# Sequential Redesign of a Minibinder against Sirohydrochlorin Cobaltochelatase

The target is sirohydrochlorin cobaltochelatase from Peptococcus, an enzyme that inserts cobalt into sirohydrochlorin; the sequence studied may be one domain of it.

Target sequence: MNNTAVVILGHGSRRSEGQVTVTQTADRYRQNHPEYRTAYAFMEFVEPTLPQITAELYEDGIRVFYVVPLFLSMGTHCAKHMPEMIATLRQGYPDAEFLLAPPLGADPLLCTIVEKRVQSLASDRSERGEERHDSDATL

The site combines two characters. Pro51, Ala55, Met85, Thr88 and Leu89 offer a largely apolar surface, edged by the aromatic rings of Tyr58 and Tyr93. Around it lie acidic residues, among them Glu47, Glu56, Glu59, Asp60 and Glu84.

The binder is a minibinder of 66 residues.

Starting design: SAEATLRAMAGPLYLFQKKLYLENGETLEDIAEKVFADLDRIYRKKGRTLDRALFQRIFDEIAAAD

This is the structural model for those sequences.
Amino acid sequence: MNNTAVVILGHGSRRSEGQVTVTQTADRYRQNHPEYRTAYAFMEFVEPTLPQITAELYEDGIRVFYVVPLFLSMGTHCAKHMPEMIATLRQGYPDAEFLLAPPLGADPLLCTIVEKRVQSLASDRSERGEERHDSDATL
Amino acid sequence: SAEATLRAMAGPLYLFQKKLYLENGETLEDIAEKVFADLDRIYRKKGRTLDRALFQRIFDEIAAAD
Repeated sequence: MNNTAVVILGHGSRRSEGQVTVTQTADRYRQNHPEYRTAYAFMEFVEPTLPQITAELYEDGIRVFYVVPLFLSMGTHCAKHMPEMIATLRQGYPDAEFLLAPPLGADPLLCTIVEKRVQSLASDRSERGEERHDSDATL
Repeated sequence: SAEATLRAMAGPLYLFQKKLYLENGETLEDIAEKVFADLDRIYRKKGRTLDRALFQRIFDEIAAAD
């Protein structure tokens, strides 16, 4: 295992739905990229927190941390809290590197996801139309 | 060193827990126990026991410097 980790960072939510998106994304990335140690963490409300997972990874020998926020946008709390947390980690681990990616909301691939969702809805609508037509014809 | 590594891990854990716990009315002793529990879990995964006396000294130094 090299000394580099990818940390998929969620905002944290009391609702399990938000947690699942983060853990599933981390699991898929880990499967596709075994060259990294892949982990997940949350900013608030849910463990592991970023400091907790950092301590675990550091003790395992990790010295390079790619921190990837799984957010659509940087709300006021994330815009303030995330830089402060990264600065705290850099100060606490001067022999480690912390690299923070921009949030997902800046990525053009989001439009590709929207296109896929529209295609699925359009297919559902055509199927319902075909079933309705077939049902009417069966009379 | 082992002590230097312990100090590196304890600092950010302390600062994060301080913000959360002191805002909620918890004591410095409560924060120390949470930080110890986090680090003890990491040590036990590697088959080691975290020395309580060493931890407490480092924690007290971190908290005093804050």

Its first helix lays Met9, Pro12, Leu13 and Phe16 over the apolar surface, while Lys19 pairs with Glu84. Its second helix brings Lys34, Lys45 and Lys46 to the acidic residues. All structures and binding effects described here are computed, not measured, and may be mistaken. Each candidate is compared with the reference, the best design so far.

## 1. Leucine 22 to proline

Replacement of leucine 22 by proline, in the loop after helix 1, ranks worse, and the starting design remains the reference. Neither side chain has a steady contact with the target. Nearby, the binder's Leu20 gains contacts with Glu84 and Met85, and Tyr21 with Glu44, but Lys19 loses its salt bridge with Glu84. That lost charge pair may contribute, though the contacts do not settle the matter.

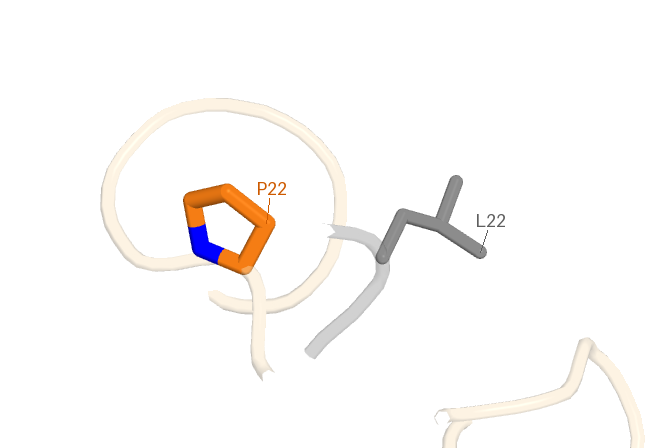
Close-up of leucine 22 to proline, with the old binder laid onto the new pose, the old side chain gray and the new one orange; no target residue is close enough to be drawn. The close-ups each come from a single predicted structure, whose polar contacts are dashed; only those that persist from model to model count as bonds in the text.

## 2. Lysine 46 to asparagine

The next candidate carries lysine 46 to asparagine, on helix 2, and its predicted effect is negative; the reference stands. Lys46 forms a salt bridge with Asp60 and a hydrogen bond to the backbone of Glu59. Asn46 makes only slight contact with either residue. The likely reason is that asparagine is shorter and uncharged, a poor substitute beside two acids.

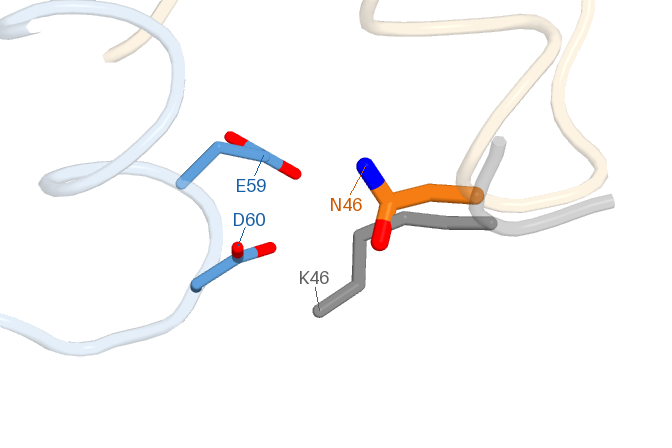
Close-up of lysine 46 to asparagine, with target residues Glu59 and Asp60.

## 3. Proline 12 to glycine

With proline 12 to glycine, on helix 1, the candidate ranks far better and becomes the new reference. Pro12 rests against Leu89, Gly92 and Tyr93, whereas Gly12 only grazes the latter two. In exchange, Leu13 moves from Gln52 to Ala55, and Leu15 reaches Gln91. Removing the bulk of proline may let neighbouring side chains settle better, although the contacts alone do not account for so large a gain.

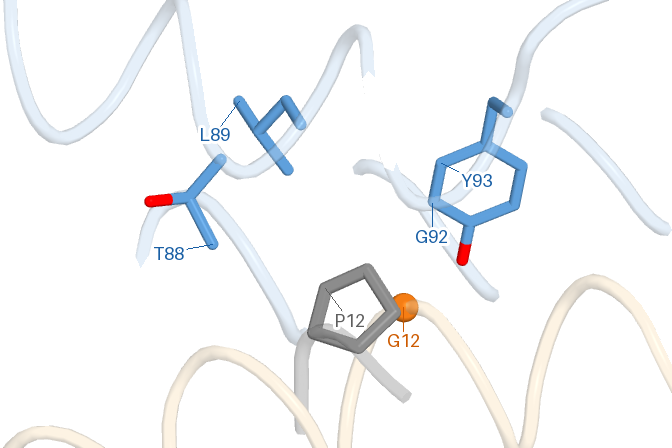
Close-up of proline 12 to glycine, with target residues Thr88, Leu89, Gly92 and Tyr93.

## 4. Lysine 46 to tyrosine

Lysine 46 to tyrosine returns to helix 2, now in the Gly12 background, and computed binding goes down sharply. The reference is kept. There, Lys46 has salt bridges with both Glu59 and Asp60; Tyr46 keeps contact with Asp60 alone. An aromatic ring brings size but no positive charge, which plausibly explains the loss.

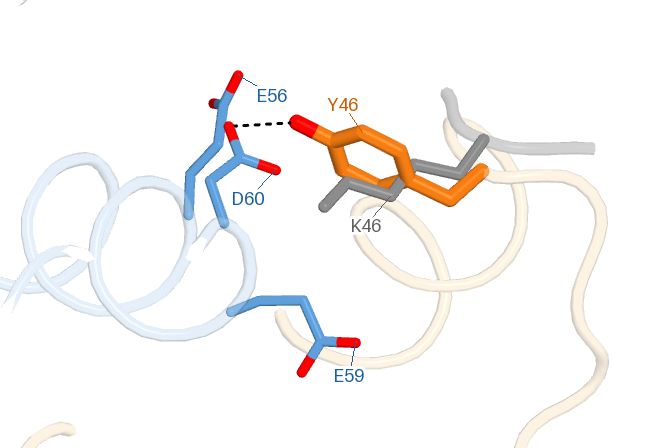
Close-up of lysine 46 to tyrosine, with target residues Glu56, Glu59 and Asp60.

## 5. Leucine 13 to aspartate

This candidate, leucine 13 to aspartate on helix 1, is predicted to bind far worse and is not carried forward. Leu13 sits against Pro51 and Ala55 in the reference. The aspartate variant has no reliably predicted placement on the target, so its contacts cannot be read. A charged side chain is probably a poor match for this apolar patch.

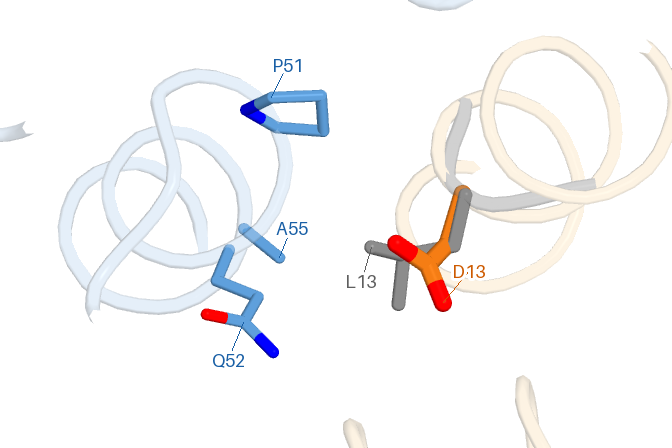
Close-up of leucine 13 to aspartate, the variant laid onto the earlier design's pose, with target residues Pro51, Gln52 and Ala55.

## 6. Lysine 46 to leucine

Lysine 46 to leucine also ranks far worse, leaving the reference unchanged. The replacement gives up the salt bridges to Glu59 and Asp60, and the model offers no trustworthy bound arrangement in their place. Leucine can fill space but cannot answer the acids' negative charge, a likely source of the penalty.

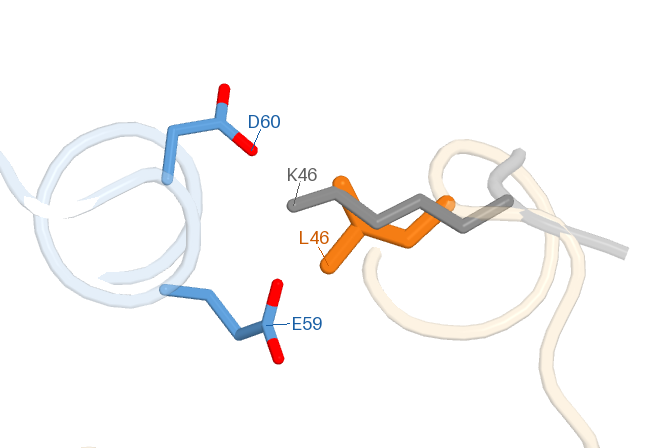
Close-up of lysine 46 to leucine, the variant laid onto the earlier design's pose, with target residues Glu59 and Asp60.

## 7. Methionine 9 to tyrosine

For methionine 9 to tyrosine, on helix 1, the predicted effect is strongly negative, and the reference holds. Met9 lies against Ala55 and Glu59. With tyrosine the binding pose becomes uncertain, so no new contacts can be assigned. The larger, rigid ring may not fit where flexible methionine does.

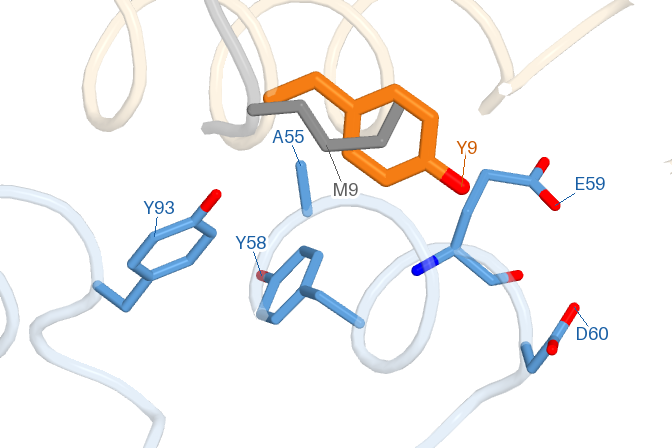
Close-up of methionine 9 to tyrosine, the variant laid onto the earlier design's pose, with target residues Ala55, Tyr58, Glu59, Asp60 and Tyr93.

## 8. Phenylalanine 16 to leucine

Phenylalanine 16 to leucine, further along helix 1, makes the modelled interaction much weaker, and the candidate is set aside. Phe16 touches Pro51 and Met85; Leu16 retains only Pro51. Leu13 gains a contact with Gln52, evidently without compensating. Leucine is apolar but smaller, so the loss of Met85 probably reflects missing bulk.

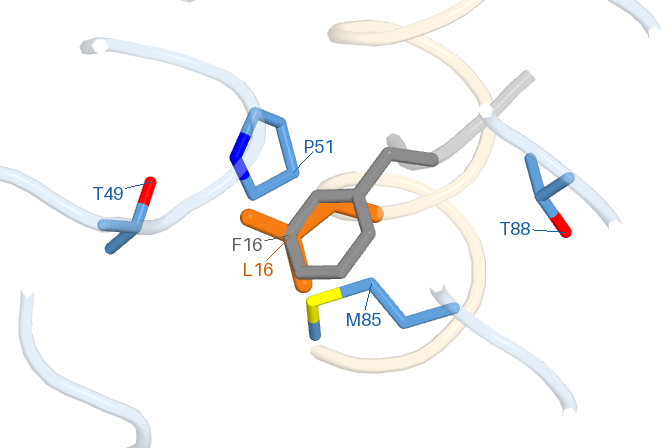
Close-up of phenylalanine 16 to leucine, with target residues Thr49, Pro51, Met85 and Thr88.

## 9. Lysine 19 to leucine

When lysine 19 becomes leucine, near the end of helix 1, the candidate ranks far worse and the reference stays. Lys19 forms a salt bridge with Glu84. The leucine variant yields no dependable pose, so only the loss can be discussed: an uncharged side chain cannot replace that pairing, which may be why the prediction falls.

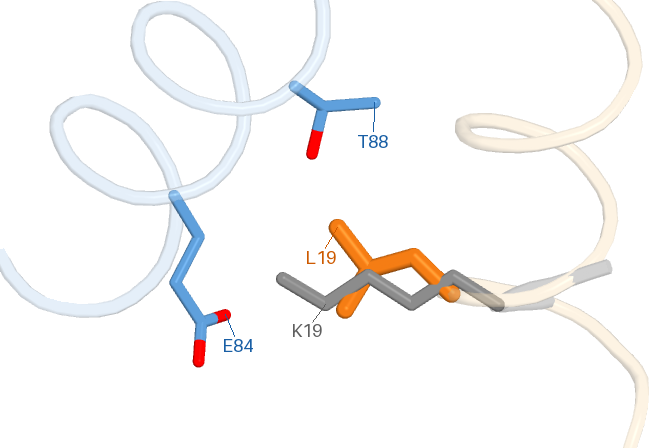
Close-up of lysine 19 to leucine, with target residues Glu84 and Thr88.

## 10. Lysine 45 to glutamate

Lysine 45 to glutamate, on helix 2, is predicted to bind worse, and the reference is retained. The replacement turns a salt bridge with Glu56 into a meeting of like charges. The binder's Arg41 forms a new salt bridge with Glu56, which may soften the effect but does not restore the ranking. Repulsion between the two glutamates is the natural inference.

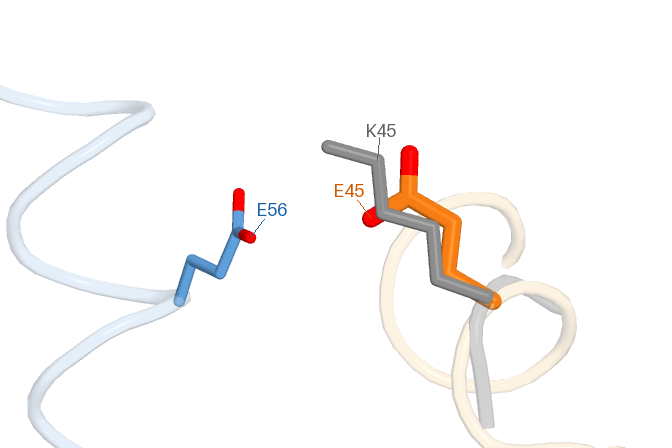
Close-up of lysine 45 to glutamate, with target residue Glu56.

## 11. Phenylalanine 16 to tyrosine

Phenylalanine 16 to tyrosine keeps an aromatic ring but still ranks worse, so Phe16 remains in the reference. As with leucine, the contact with Pro51 survives and that with Met85 disappears. Here size is not lacking; the added polar hydroxyl may suit this apolar surroundings poorly.

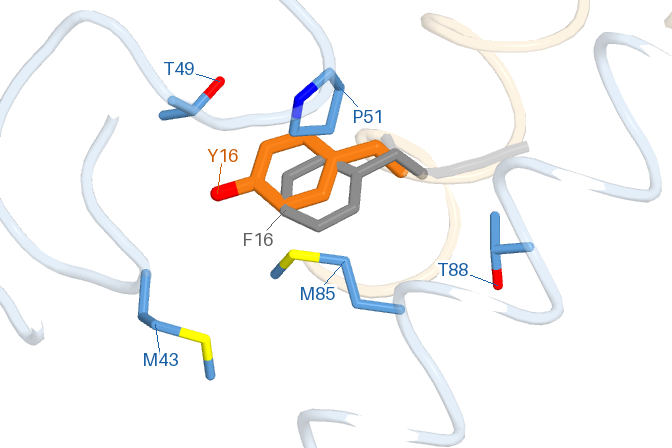
Close-up of phenylalanine 16 to tyrosine, with target residues Met43, Thr49, Pro51, Met85 and Thr88.

## 12. Alanine 8 to glycine

Alanine 8 to glycine, on helix 1, brings computed binding down by a large margin, and the reference does not change. Ala8 rests on Tyr58 and Tyr93. Gly8 has only faint contact with them and with Gly92. Losing even a methyl group removes apolar contact with the rings, though this seems a small cause for so large a drop.

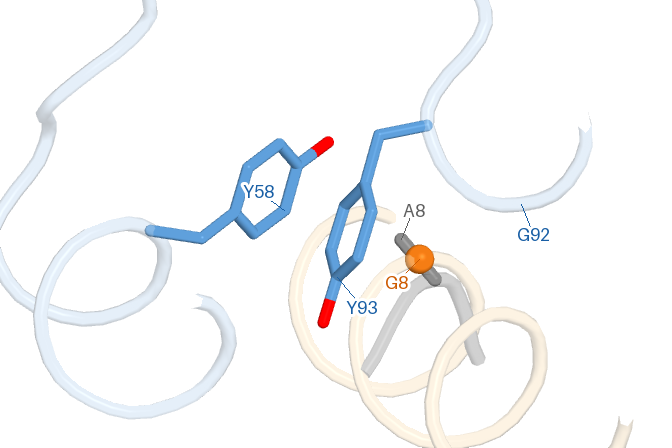
Close-up of alanine 8 to glycine, with target residues Tyr58, Gly92 and Tyr93.

## 13. Alanine 8 to lysine

Alanine 8 to lysine has a positive predicted effect, and this candidate becomes the new reference. Lys8 preserves the contacts with Tyr58 and Tyr93 and adds a salt bridge with Asp95. The longer side chain thus appears to supply both contact with the rings and a charge that complements the target's acid.

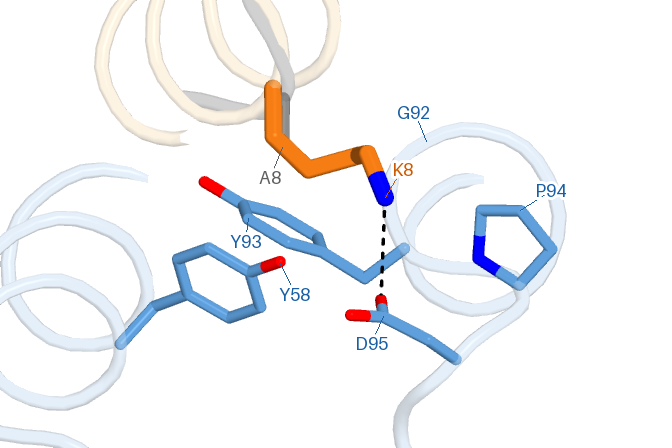
Close-up of alanine 8 to lysine, with target residues Tyr58, Gly92, Tyr93, Pro94 and Asp95.

## 14. Lysine 46 to asparagine, in the new reference

Lysine 46 to asparagine is now tried alongside Gly12 and Lys8, and it ranks far worse; Lys46 is kept. The salt bridges with Glu59 and Asp60 again give way to marginal contact. Lys8 gains contact with Pro94, but this does not offset the change. As before, the missing positive charge is the simplest explanation.

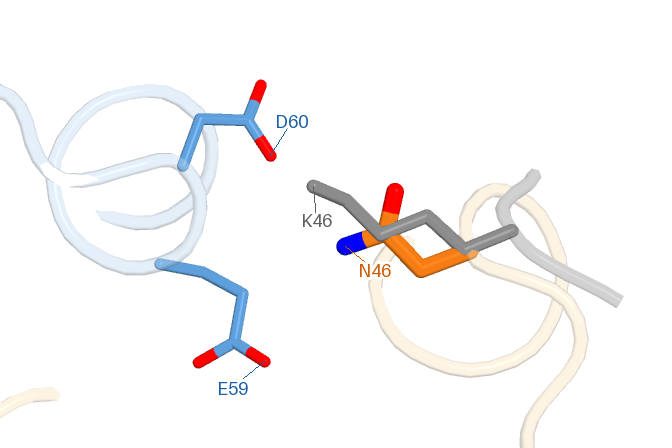
Close-up of lysine 46 to asparagine in the later reference, with target residues Glu59 and Asp60.

## 15. Arginine 41 to tyrosine

Arginine 41 to tyrosine, on helix 2, leaves the prediction essentially level, and the reference is not replaced. Arg41 has little contact beyond a light touch on Gln52, while Tyr41 reaches Glu47, Pro48 and Gln52. Against that, Lys46 loses its packing against Glu59. The gain and the loss may roughly cancel.

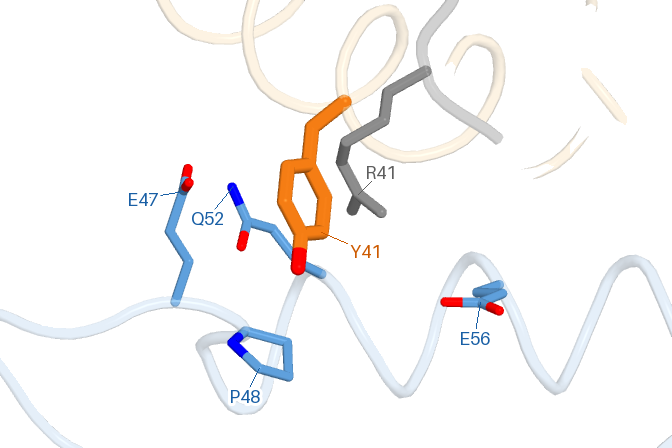
Close-up of arginine 41 to tyrosine, with target residues Glu47, Pro48, Gln52 and Glu56.

## 16. Lysine 8 to leucine

Lysine 8 to leucine ranks worse, so lysine stays in the reference. Leu8 still meets Tyr58 but loses Tyr93 and the salt bridge with Asp95; Thr5 also loses contact with Glu59. Leucine offers apolar bulk without charge, and the missing pair with Asp95 is a reasonable explanation.

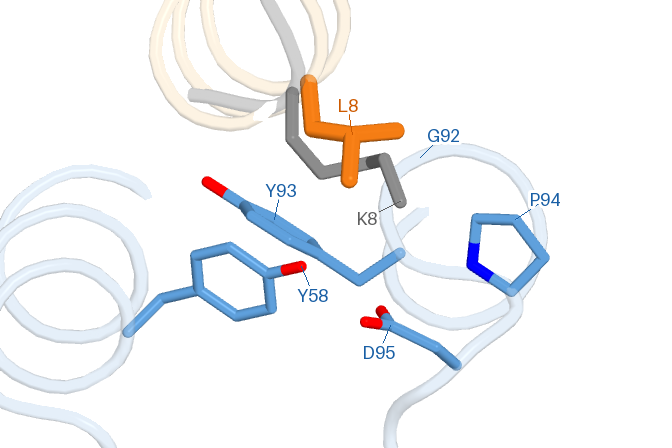
Close-up of lysine 8 to leucine, with target residues Tyr58, Gly92, Tyr93, Pro94 and Asp95.

## 17. Leucine 20 to phenylalanine

With leucine 20 to phenylalanine, at the end of helix 1, the modelled interaction gets stronger, and the candidate becomes the reference. Leu20 has no steady target contact, whereas Phe20 lies against Glu84, Met85 and Thr88. Lys19 also gains a hydrogen bond to Gln91, and Tyr21 a contact with Pro51. The larger aromatic side chain probably helps by covering surface that leucine leaves open.

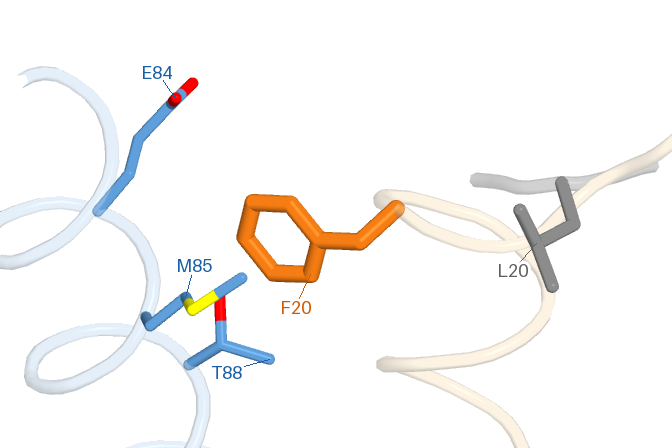
Close-up of leucine 20 to phenylalanine, with the old binder laid onto the new pose and target residues Glu84, Met85 and Thr88.

## 18. Lysine 46 to histidine

Lysine 46 to histidine makes almost no difference to the ranking, and the reference is left as it is. Lys46 holds Asp60 by a salt bridge and the backbone of Glu59 by a hydrogen bond; His46 keeps only a hydrogen bond to Asp60. Lys45 gains contact with Glu56. Retaining a polar link to Asp60 may explain why histidine is tolerated.

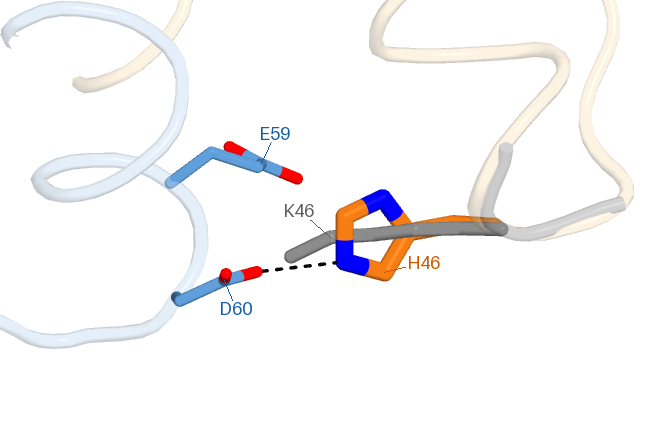
Close-up of lysine 46 to histidine, with target residues Glu59 and Asp60.

## 19. Threonine 5 to tryptophan

Threonine 5 to tryptophan, near the start of helix 1, is predicted to bind far worse, and the reference stands. Thr5 touches Tyr58 and Glu59; Trp5 keeps only Tyr58. Elsewhere, the hydrogen bonds from Lys19 to Gln91 and from Lys46 to the backbone of Glu59 are lost. Tryptophan's bulk may disturb the fit beyond its own position.

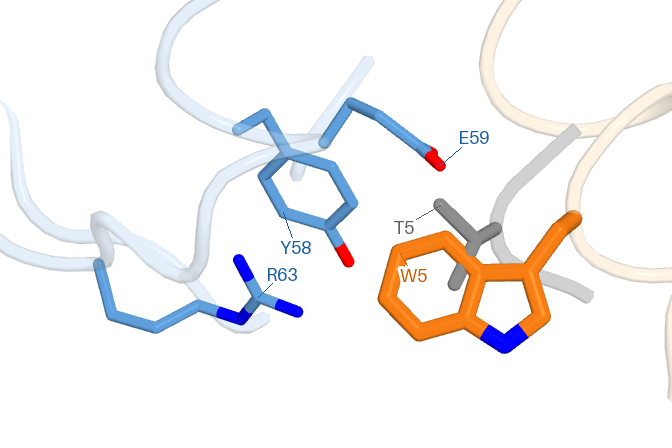
Close-up of threonine 5 to tryptophan, with target residues Tyr58, Glu59 and Arg63.

## The final design and what the target wants

The best design is the reference from the leucine 20 to phenylalanine candidate. It combines Gly12, Lys8 and Phe20, and ranks far better than the starting design, with a confidently predicted interface.

Final design: SAEATLRKMAGGLYLFQKKFYLENGETLEDIAEKVFADLDRIYRKKGRTLDRALFQRIFDEIAAAD

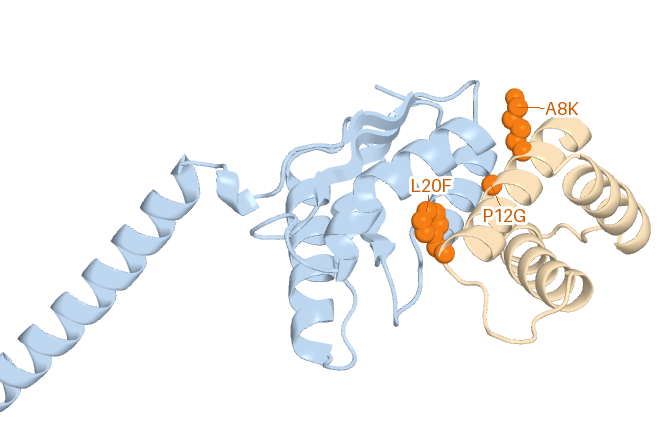
The whole final complex, with the target pale blue, the binder pale orange, and the side chains that differ from the start shown as orange spheres.

The predictions favor a binder whose first helix supplies a fitted apolar face. Leu13 belongs against Pro51 and Ala55, where aspartate fares badly. Position 16 favors phenylalanine: leucine is too small and tyrosine adds polarity, and both lose Met85. Phe20 extends this face over Met85 and Thr88. Bulk is not welcome everywhere, however. Tyrosine at position 9 and tryptophan at position 5 both rank far worse, and glycine is much preferred to proline at position 12, for reasons the contacts only partly show.

Around this face, the predictions favor positive charge opposite the target's acids. Lysine at position 8 can touch Tyr58 and Tyr93 while pairing with Asp95; alanine, leucine and glycine all rank lower there. Lys45 suits Glu56, and a glutamate in its place is best avoided. Lys19 is preferred to leucine, whether it meets Glu84 or, as in the final design, Gln91. At position 46, beside Glu59 and Asp60, lysine is the safest choice: asparagine, tyrosine and leucine all lose ground, while histidine roughly holds level, so a full lysine-like charge may not be strictly required. Position 41 appears permissive, since exchanging arginine for tyrosine changes little.